Designing a nanobody against a Gaiella cupin domain

The target is a cupin domain-containing protein from Gaiella sp., possibly one domain of a longer chain. Its site is a patch of β-strands and adjoining loops, approached by the three CDRs of a 119-residue nanobody. The structures and binding effects described here all come from computation, and none is an experimental result.

Target sequence: MDVVDLITLEGRGPAWGAASEELNATLLVWREGEGQPDHVNEERDVALVALEGSGLLVVDGDEHALAAGTLAIVPRGANRSVVAGPDGLRCLTVHRRRGGLGLGDFRGARAGEQGGRG

Starting nanobody: QVQLVESGGGLVQAGGSLRLSCAASGSISSVSLDGWYRQAPGKQRELVATILGSRVTYYADSVKGRFTISRDNAKNTVYLQMNSLKPEDTAVYYCRHYVLLRGGSEDYWGQGTQVTVSS

The predicted pose of the binder on its target:
Amino acid sequence: MDVVDLITLEGRGPAWGAASEELNATLLVWREGEGQPDHVNEERDVALVALEGSGLLVVDGDEHALAAGTLAIVPRGANRSVVAGPDGLRCLTVHRRRGGLGLGDFRGARAGEQGGRG
Amino acid sequence: QVQLVESGGGLVQAGGSLRLSCAASGSISSVSLDGWYRQAPGKQRELVATILGSRVTYYADSVKGRFTISRDNAKNTVYLQMNSLKPEDTAVYYCRHYVLLRGGSEDYWGQGTQVTVSS
């Protein structure tokens, strides 16, 4: 079990990460102008929570300002990018853990998928 | 290759207004930090204003309430409206287009335009 203070962690880019059987969580710390270029996650929704600073999230061409306390749920299949503003951006992303499609009831490293995910 | 061209500088009396323009000649990212920096004689270049995308703006404390940055995406141009000008605003003003992407970056500067505010 991980209990961590996301505000005080030091780092740049992926500053911290943790995974469980179901979830991946990543703390991202970007300086001005850094971020993620346009990309698509075909398989997983991503929750993004802005913790500190400011930035811009673009989802399928629609702009969304990020400030401390902003939550966005970015659906799978959407084209998205994030760019940090002049005072940087500290944000948390959470998504379902990446794993192969599993069939049956096995638990562990595989996330089962028979028409459903999650 | 992208070139940024500033225009609109000049000499103006204190209390007056100027509008600077920065036009990009070429293809640039629509999601970027575009902004204005200035450098007075004997001083380091400093950030004046930045716009990220079309809706996130930042201003240096010394210009808040007097300067407004905006973008016209159809013209690929960024503007700085400068009102209530003071002699301490005298500087060369540079526009910048800036974004840092994995596998590629865009970081372009204009040549600068002089703004002189007489008392």

Numbering runs sequentially along each chain and follows no antibody scheme. At the start, CDR1 and CDR3 lie around target E32, G33 and V83, while CDR2 spans target G55, L56, E63, A65 and P86. Edits always refer to the binder, and each variant is built on and compared with the running best.

1. L33→W + Y58→T. In CDR1, L33 rests on target E32, G85 and P86; in CDR2, Y58 lies against target P86 and D87. Predicted binding is weaker. No reliable pose emerges. Tryptophan may be too large for its slot, or threonine too short to cover the proline.

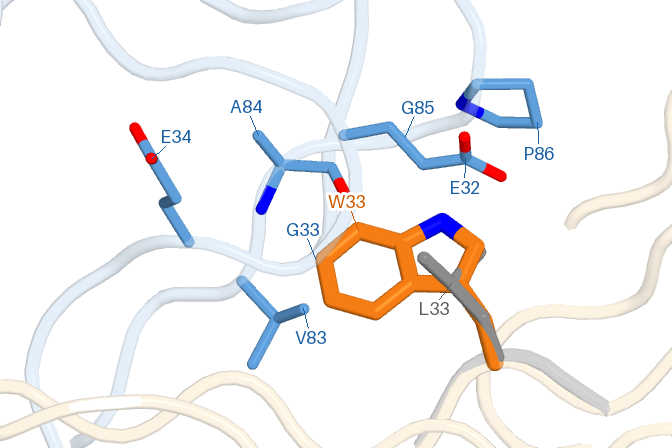
L33→W overlaid on the earlier pose near target E32, G85 and P86, with the old side chain gray, the new one orange and target residues blue. These views use one predicted model apiece and draw its polar contacts as dashes; the discussion ignores those that don't recur across predictions.

2. L33→T + L52→Y + Y58→F. L33 and Y58 sit as before, and L52 of CDR2 packs against target G55, L56 and V83. The combination is expected to hurt. The model cannot place the binder with confidence, perhaps because two leucines on a largely nonpolar surface give way to polar groups and different shapes.

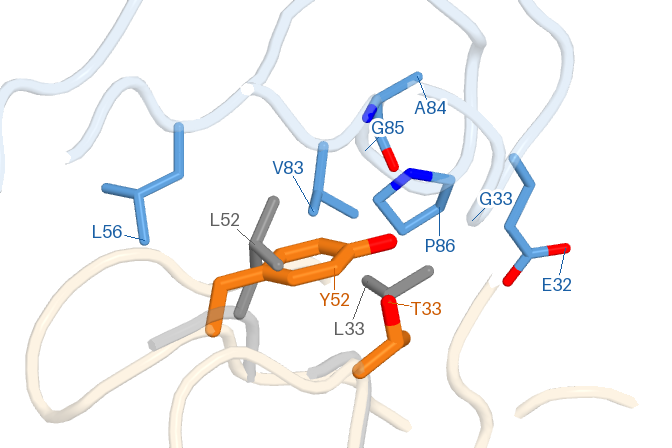
L52→Y + L33→T overlaid on the earlier pose near target L56, V83 and G85.

3. R55→W + V56→N. These CDR2 neighbours touch target E63 and A65, respectively. This variant also has weaker predicted binding. Its placement is uncertain, but losing a positive charge near a glutamate, or putting an amide against an alanine, could be responsible.

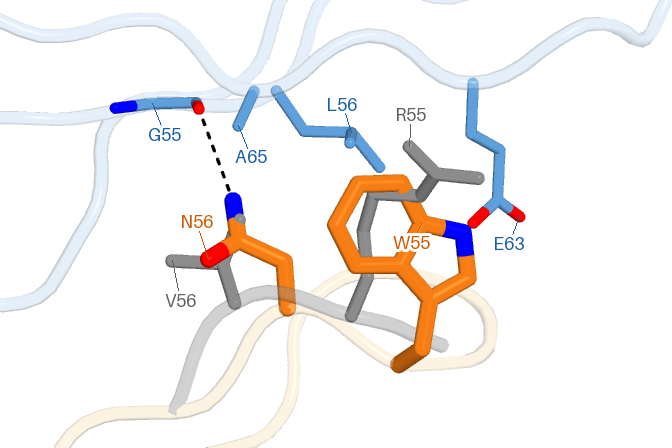
V56→N + R55→W beside target L56, E63 and A65.

4. L100→M + R102→L. In CDR3, L100 forms a backbone-to-backbone hydrogen bond with target G33, while R102 only grazes target P37. The edits are expected to hurt. No dependable pose results, and the old contacts do not explain why, since methionine could make the same backbone bond.

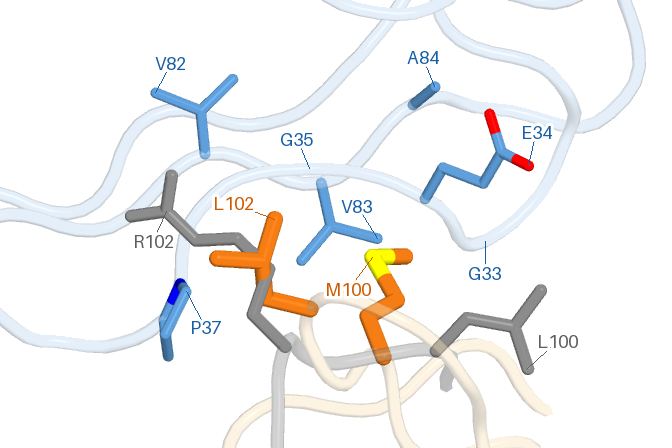
R102→L + L100→M overlaid on the earlier pose near target G33, G35 and P37.

5. V31→F + S54→H + R102→F. V31 of CDR1 sits on target V58 and V83, S54 of CDR2 makes two hydrogen bonds to target E63, and R102 brushes target P37. Predicted binding comes out weaker. The complex is poorly defined; three new rings may be hard to accommodate against the strands.

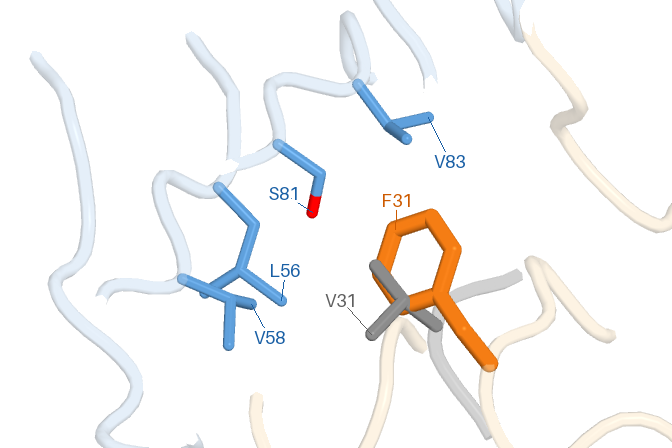
V31→F overlaid on the earlier pose near target V58, S81 and V83.

6. L52→F + V56→T + Y98→N. L52 covers target G55, L56 and V83, V56 meets target A65, and Y98 of CDR3 lies over target E32 and G33. Together these are expected to hurt. With no trustworthy pose, one can only suggest that CDR2 fits better with aliphatic side chains at these two positions.

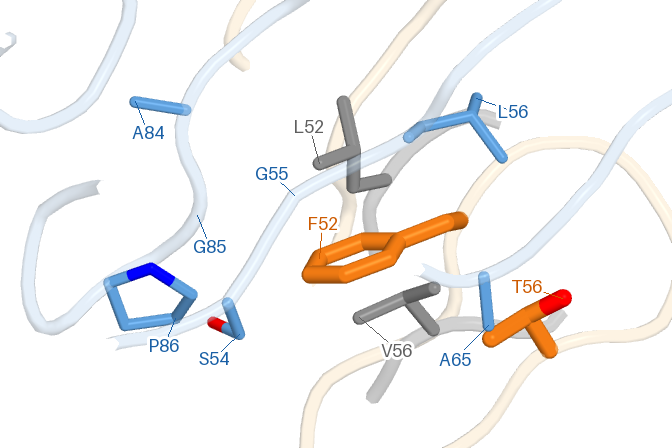
L52→F + V56→T beside target G55, L56 and A65.

7. G53→N + V99→I. G53 of CDR2 lightly touches target L56 and E63, and V99 of CDR3 packs against target V83. The result is weaker predicted binding. The binder finds no settled position. Both edits add bulk, and replacing glycine also restricts the backbone, so either could disturb a loop.

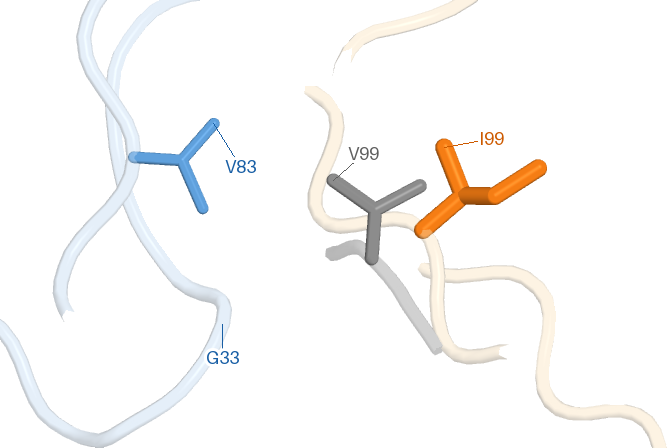
V99→I overlaid on the earlier pose near target G33 and V83.

8. Y98→K + S105→T. Y98 rests on target E32 and G33, whereas S105, also in CDR3, has no lasting target contact. Predicted binding is stronger, and this variant becomes the running best. K98 hydrogen-bonds to the backbone of target E32 and packs against G33, while T105 reaches target E34. Binder R96 gains a salt bridge to target E32, although some packing by binder V31, L33 and L52 is lost or shifts. Lysine plausibly suits this acidic stretch, but the two edits share the credit.

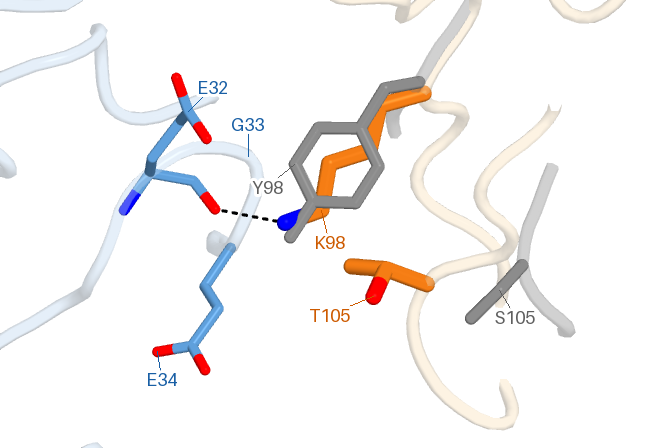
Y98→K + S105→T beside target E32, G33 and E34.

9. L52→K + R96→P. L52 now lies on target G55, L56 and G85, and R96 of CDR3 holds the salt bridge to target E32. Predicted binding is much weaker. No credible pose remains. Lysine brings charge to a nonpolar contact, while proline removes the ion pair and may distort the base of CDR3.

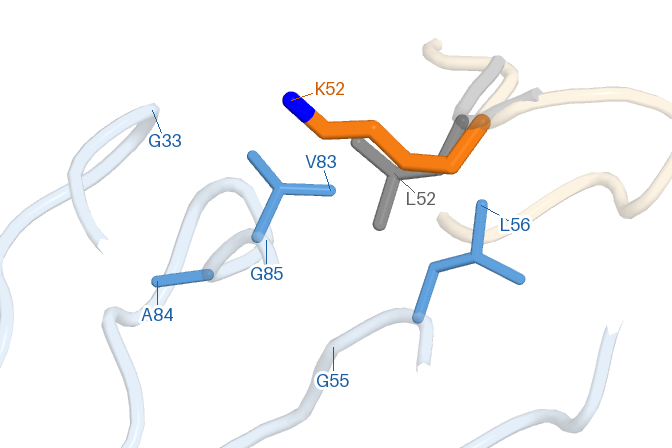
L52→K overlaid on the earlier pose near target G55, L56 and G85.

10. G53→W + Y58→H. G53 skims target L56 and E63; Y58 hydrogen-bonds to target S54 and packs against it and P86. This pair is expected to hurt badly. The model gives no firm placement. Tryptophan may not fit where glycine sat, and histidine offers the proline a more polar partner.

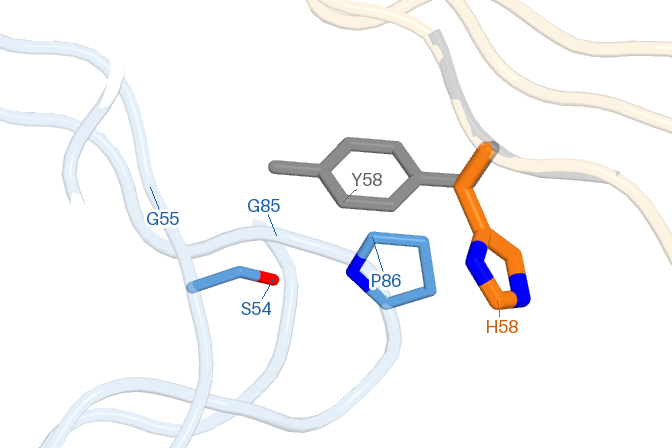
Y58→H overlaid on the earlier pose near target S54 and P86.

11. S54→N + R96→N. Binder S54 hydrogen-bonds to target E63, and R96 pairs with target E32. The variant has far weaker predicted binding. Its pose is unresolved, but altering the partners of both glutamates at once is a likely cause, and asparagine cannot replace a salt bridge.

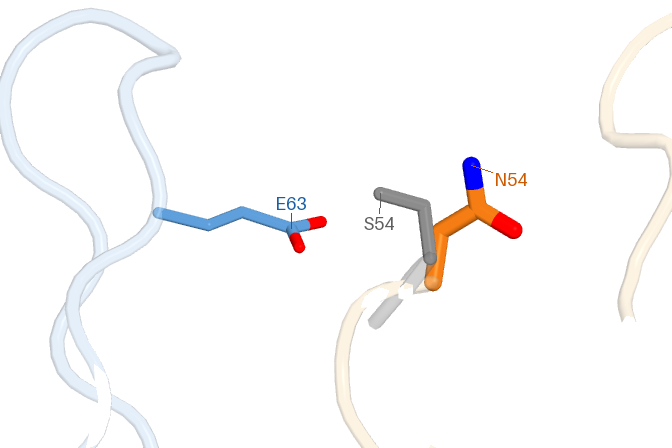
S54→N overlaid on the earlier pose near target E63.

12. S54→K + V56→L + T105→K. Binder S54 bonds to target E63, V56 touches target L56 and A65, and T105 meets target E34. These edits are expected to hurt. K54 keeps only the backbone hydrogen bond to target E63, and binder L56 adds packing on target G55. K105 makes no steady contact, and K98 loses its bond to target E32. The lost contacts may outweigh the extra packing; neither new lysine forms a salt bridge.

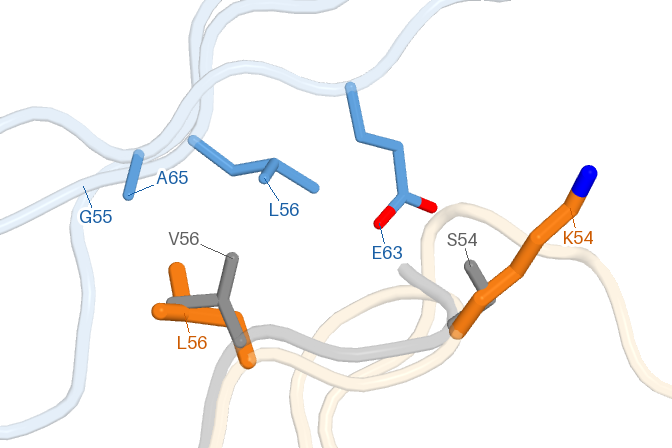
V56→L + S54→K beside target G55, L56, E63 and A65.

13. V31→I + V99→A. V31 touches only target V83 at this stage, and V99 has no persistent contact. The pair is expected to help and is carried forward. I31 spreads across target S81, V82 and V83. A99 stays out of contact, but binder L52 and L100 gain packing on target V83. Isoleucine probably covers the strand more fully, and alanine may let neighbouring residues settle closer.

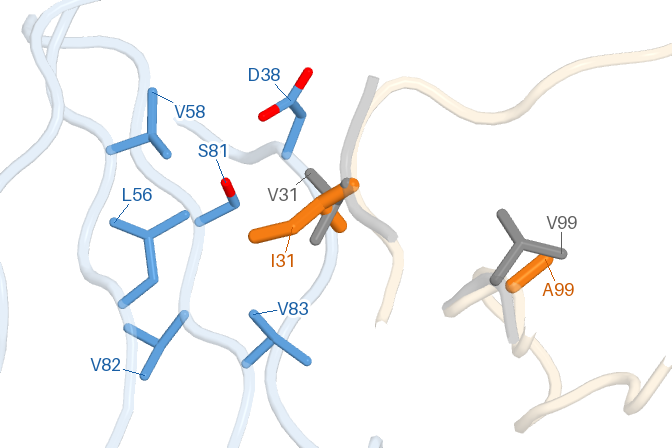
V31→I + V99→A beside target S81, V82 and V83.

14. S54→R + R102→E. Binder S54 still has both hydrogen bonds to target E63, and R102 barely reaches target P37. Predicted binding grows stronger, giving a new running best. R54 keeps the backbone bond and packs along target E63. E102 rests on target P37 and forms a salt bridge with R117 in the target's tail. Better charge matching at either position could explain the gain.

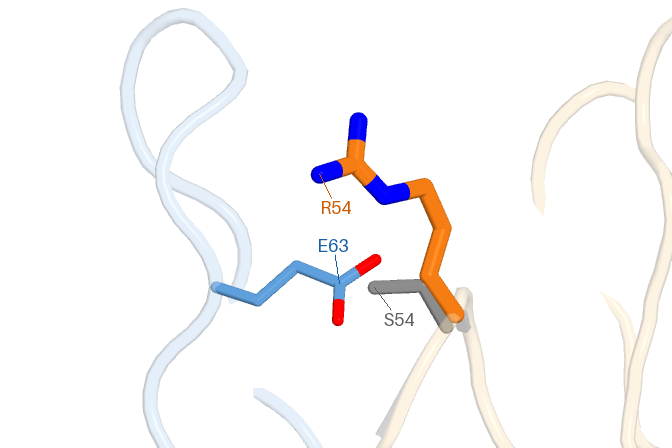
S54→R beside target E63.

15. Y58→I + L101→G. Y58 packs against target S54 and P86, while L101 of CDR3 makes glancing contact with target P37. Here predicted binding is weaker. I58 retains only P86, and G101 remains marginal. K98 gains a salt bridge to target E32, but E102 loses target R117 and T105 loses target E34. Glycine may loosen CDR3, though this pair cannot separate its effect from the isoleucine's.

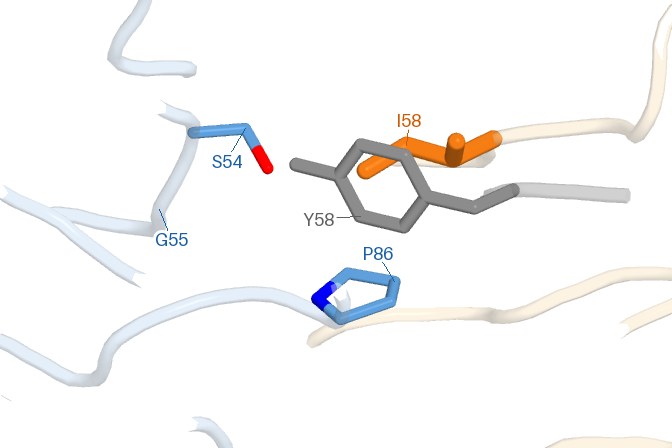
Y58→I beside target S54, G55 and P86.

16. L33→I + G53→P + L100→A. L33 contacts target E32, G33 and G85, and G53 grazes target L56 and E63. L100 now stretches across target E34, G35, Q36, P37 and V83. The set is expected to hurt greatly. No convincing pose is found. Alanine cannot span leucine's broad footprint, and proline may force CDR2 out of shape.

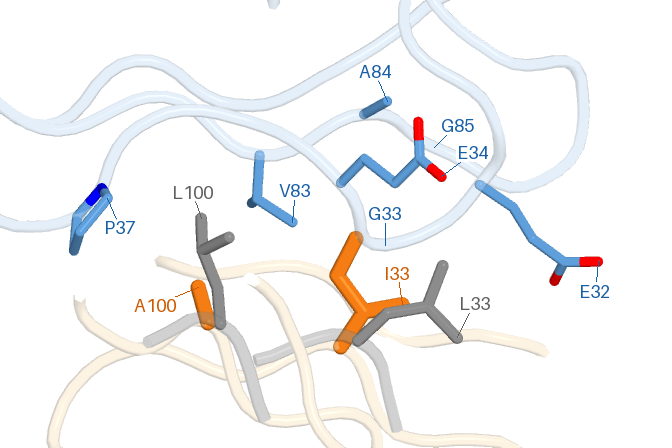
L33→I + L100→A overlaid on the earlier pose near target E32, P37 and V83.

17. D34→T + R55→S + Y58→I. D34 of CDR1 has no stable target contact, R55 hardly touches target E63, and Y58 lies on target S54 and P86. These edits are expected to help, and all are kept. S55 makes two hydrogen bonds to target E63, one involving backbone, while I58 packs on P86 and T34 stays out of contact. T105 gains a bond to the backbone of target G33, and the salt bridge to target R117 disappears. The short serine may fit beside the glutamate better than arginine did. Since Y58→I also appeared in variant 15, its own contribution is unclear.

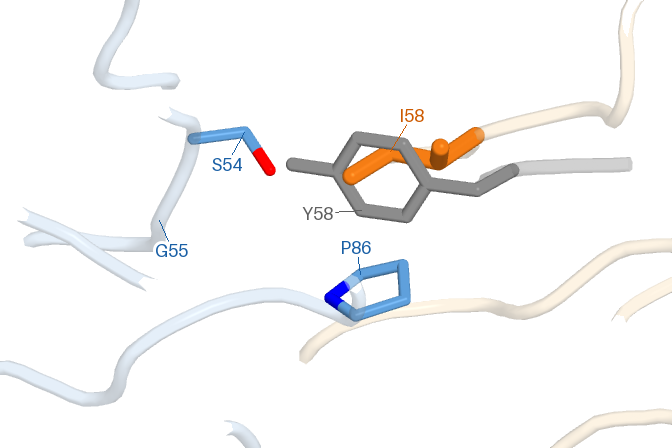
Y58→I beside target S54, G55 and P86.

18. R54→Q + T105→L. R54 now hydrogen-bonds to the backbone of target G61 and holds target E63 through a salt bridge, a backbone bond and packing. T105 bonds to and packs against target G33. Predicted binding is far weaker. Q54 loses the salt bridge and the G61 bond, L105 keeps only packing, and L100 slips off target E34 and V83. Removing a charge and a hydroxyl probably loosens both loops.

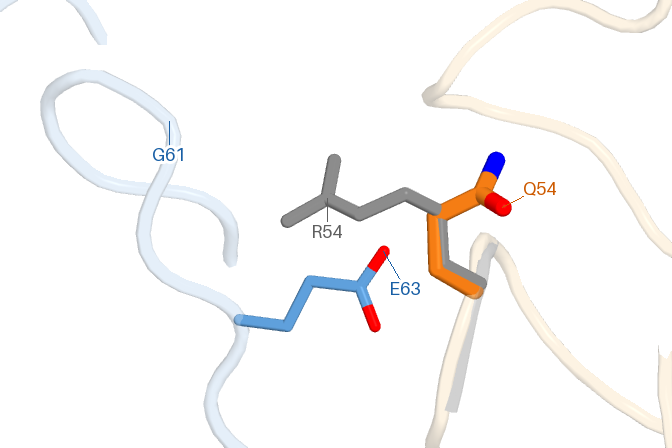
R54→Q beside target G61 and E63.

19. T50→W + R54→K. T50 of CDR2 touches target P86, and R54 grips target G61 and E63. This variant is expected to hurt severely. W50 spreads over target E32, G85 and P86, while binder L33 loses E32 and G85, suggesting that the ring displaces it. K54, though positive, keeps neither the salt bridge nor the G61 bond, perhaps because it lacks arginine's broad, forked tip.

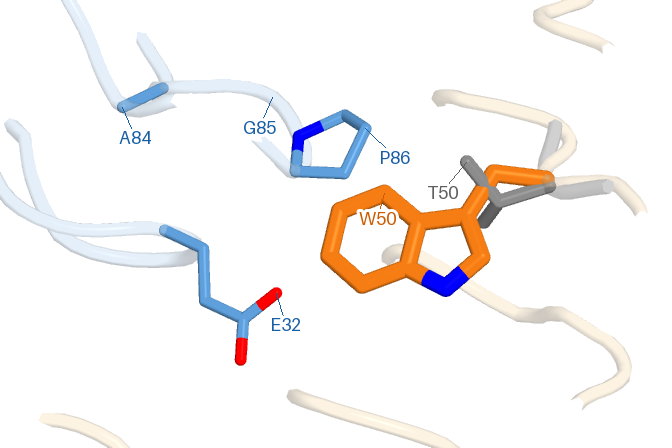
T50→W beside target E32, G85 and P86.

The best design overall is variant 17, which carries V31→I + D34→T + S54→R + R55→S + Y58→I + Y98→K + V99→A + R102→E + S105→T. Its predicted binding is far stronger than the starting nanobody's, and its interface is modelled with confidence.

Final nanobody: QVQLVESGGGLVQAGGSLRLSCAASGSISSISLTGWYRQAPGKQRELVATILGRSVTIYADSVKGRFTISRDNAKNTVYLQMNSLKPEDTAVYYCRHKALLEGGTEDYWGQGTQVTVSS

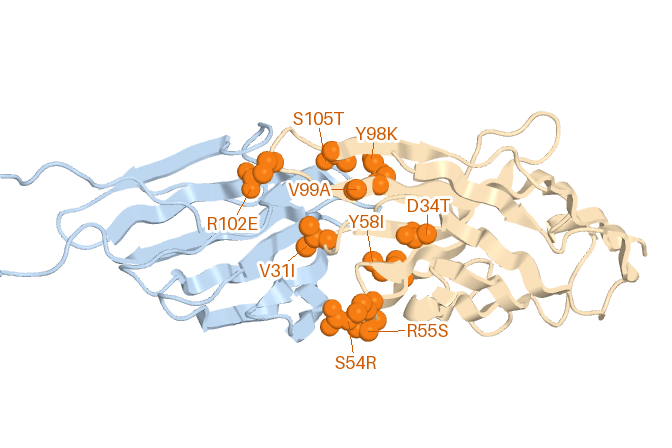
The whole final complex, with the target pale blue, the binder pale orange and side chains that differ from the start shown as orange spheres.

The predictions favor a binder that engages two glutamates and covers the surface between them, although edits were always combined and single-position preferences remain inferences. Target E63 is best served by arginine at binder position 54, which also reaches target G61, and a small hydroxyl at 55. Target E32 takes positive side chains at binder 96 and 98, plus a hydrogen bond from framework Y37. Binder T105 adds a hydrogen bond to the backbone of target G33.

For packing, the models favor medium aliphatic side chains: binder I31, L33 and L100 around target V83, with L100 extending to target P37, and binder L52 and V56 on target L56. Target P86 is covered by binder L47, T50 and I58. Binder positions 53 and 99 appear best kept small. The predictions argue against aromatic rings at binder 31, 33, 50 and 52, shortening L100, removing the charge at 96, and treating lysine as a substitute for R54.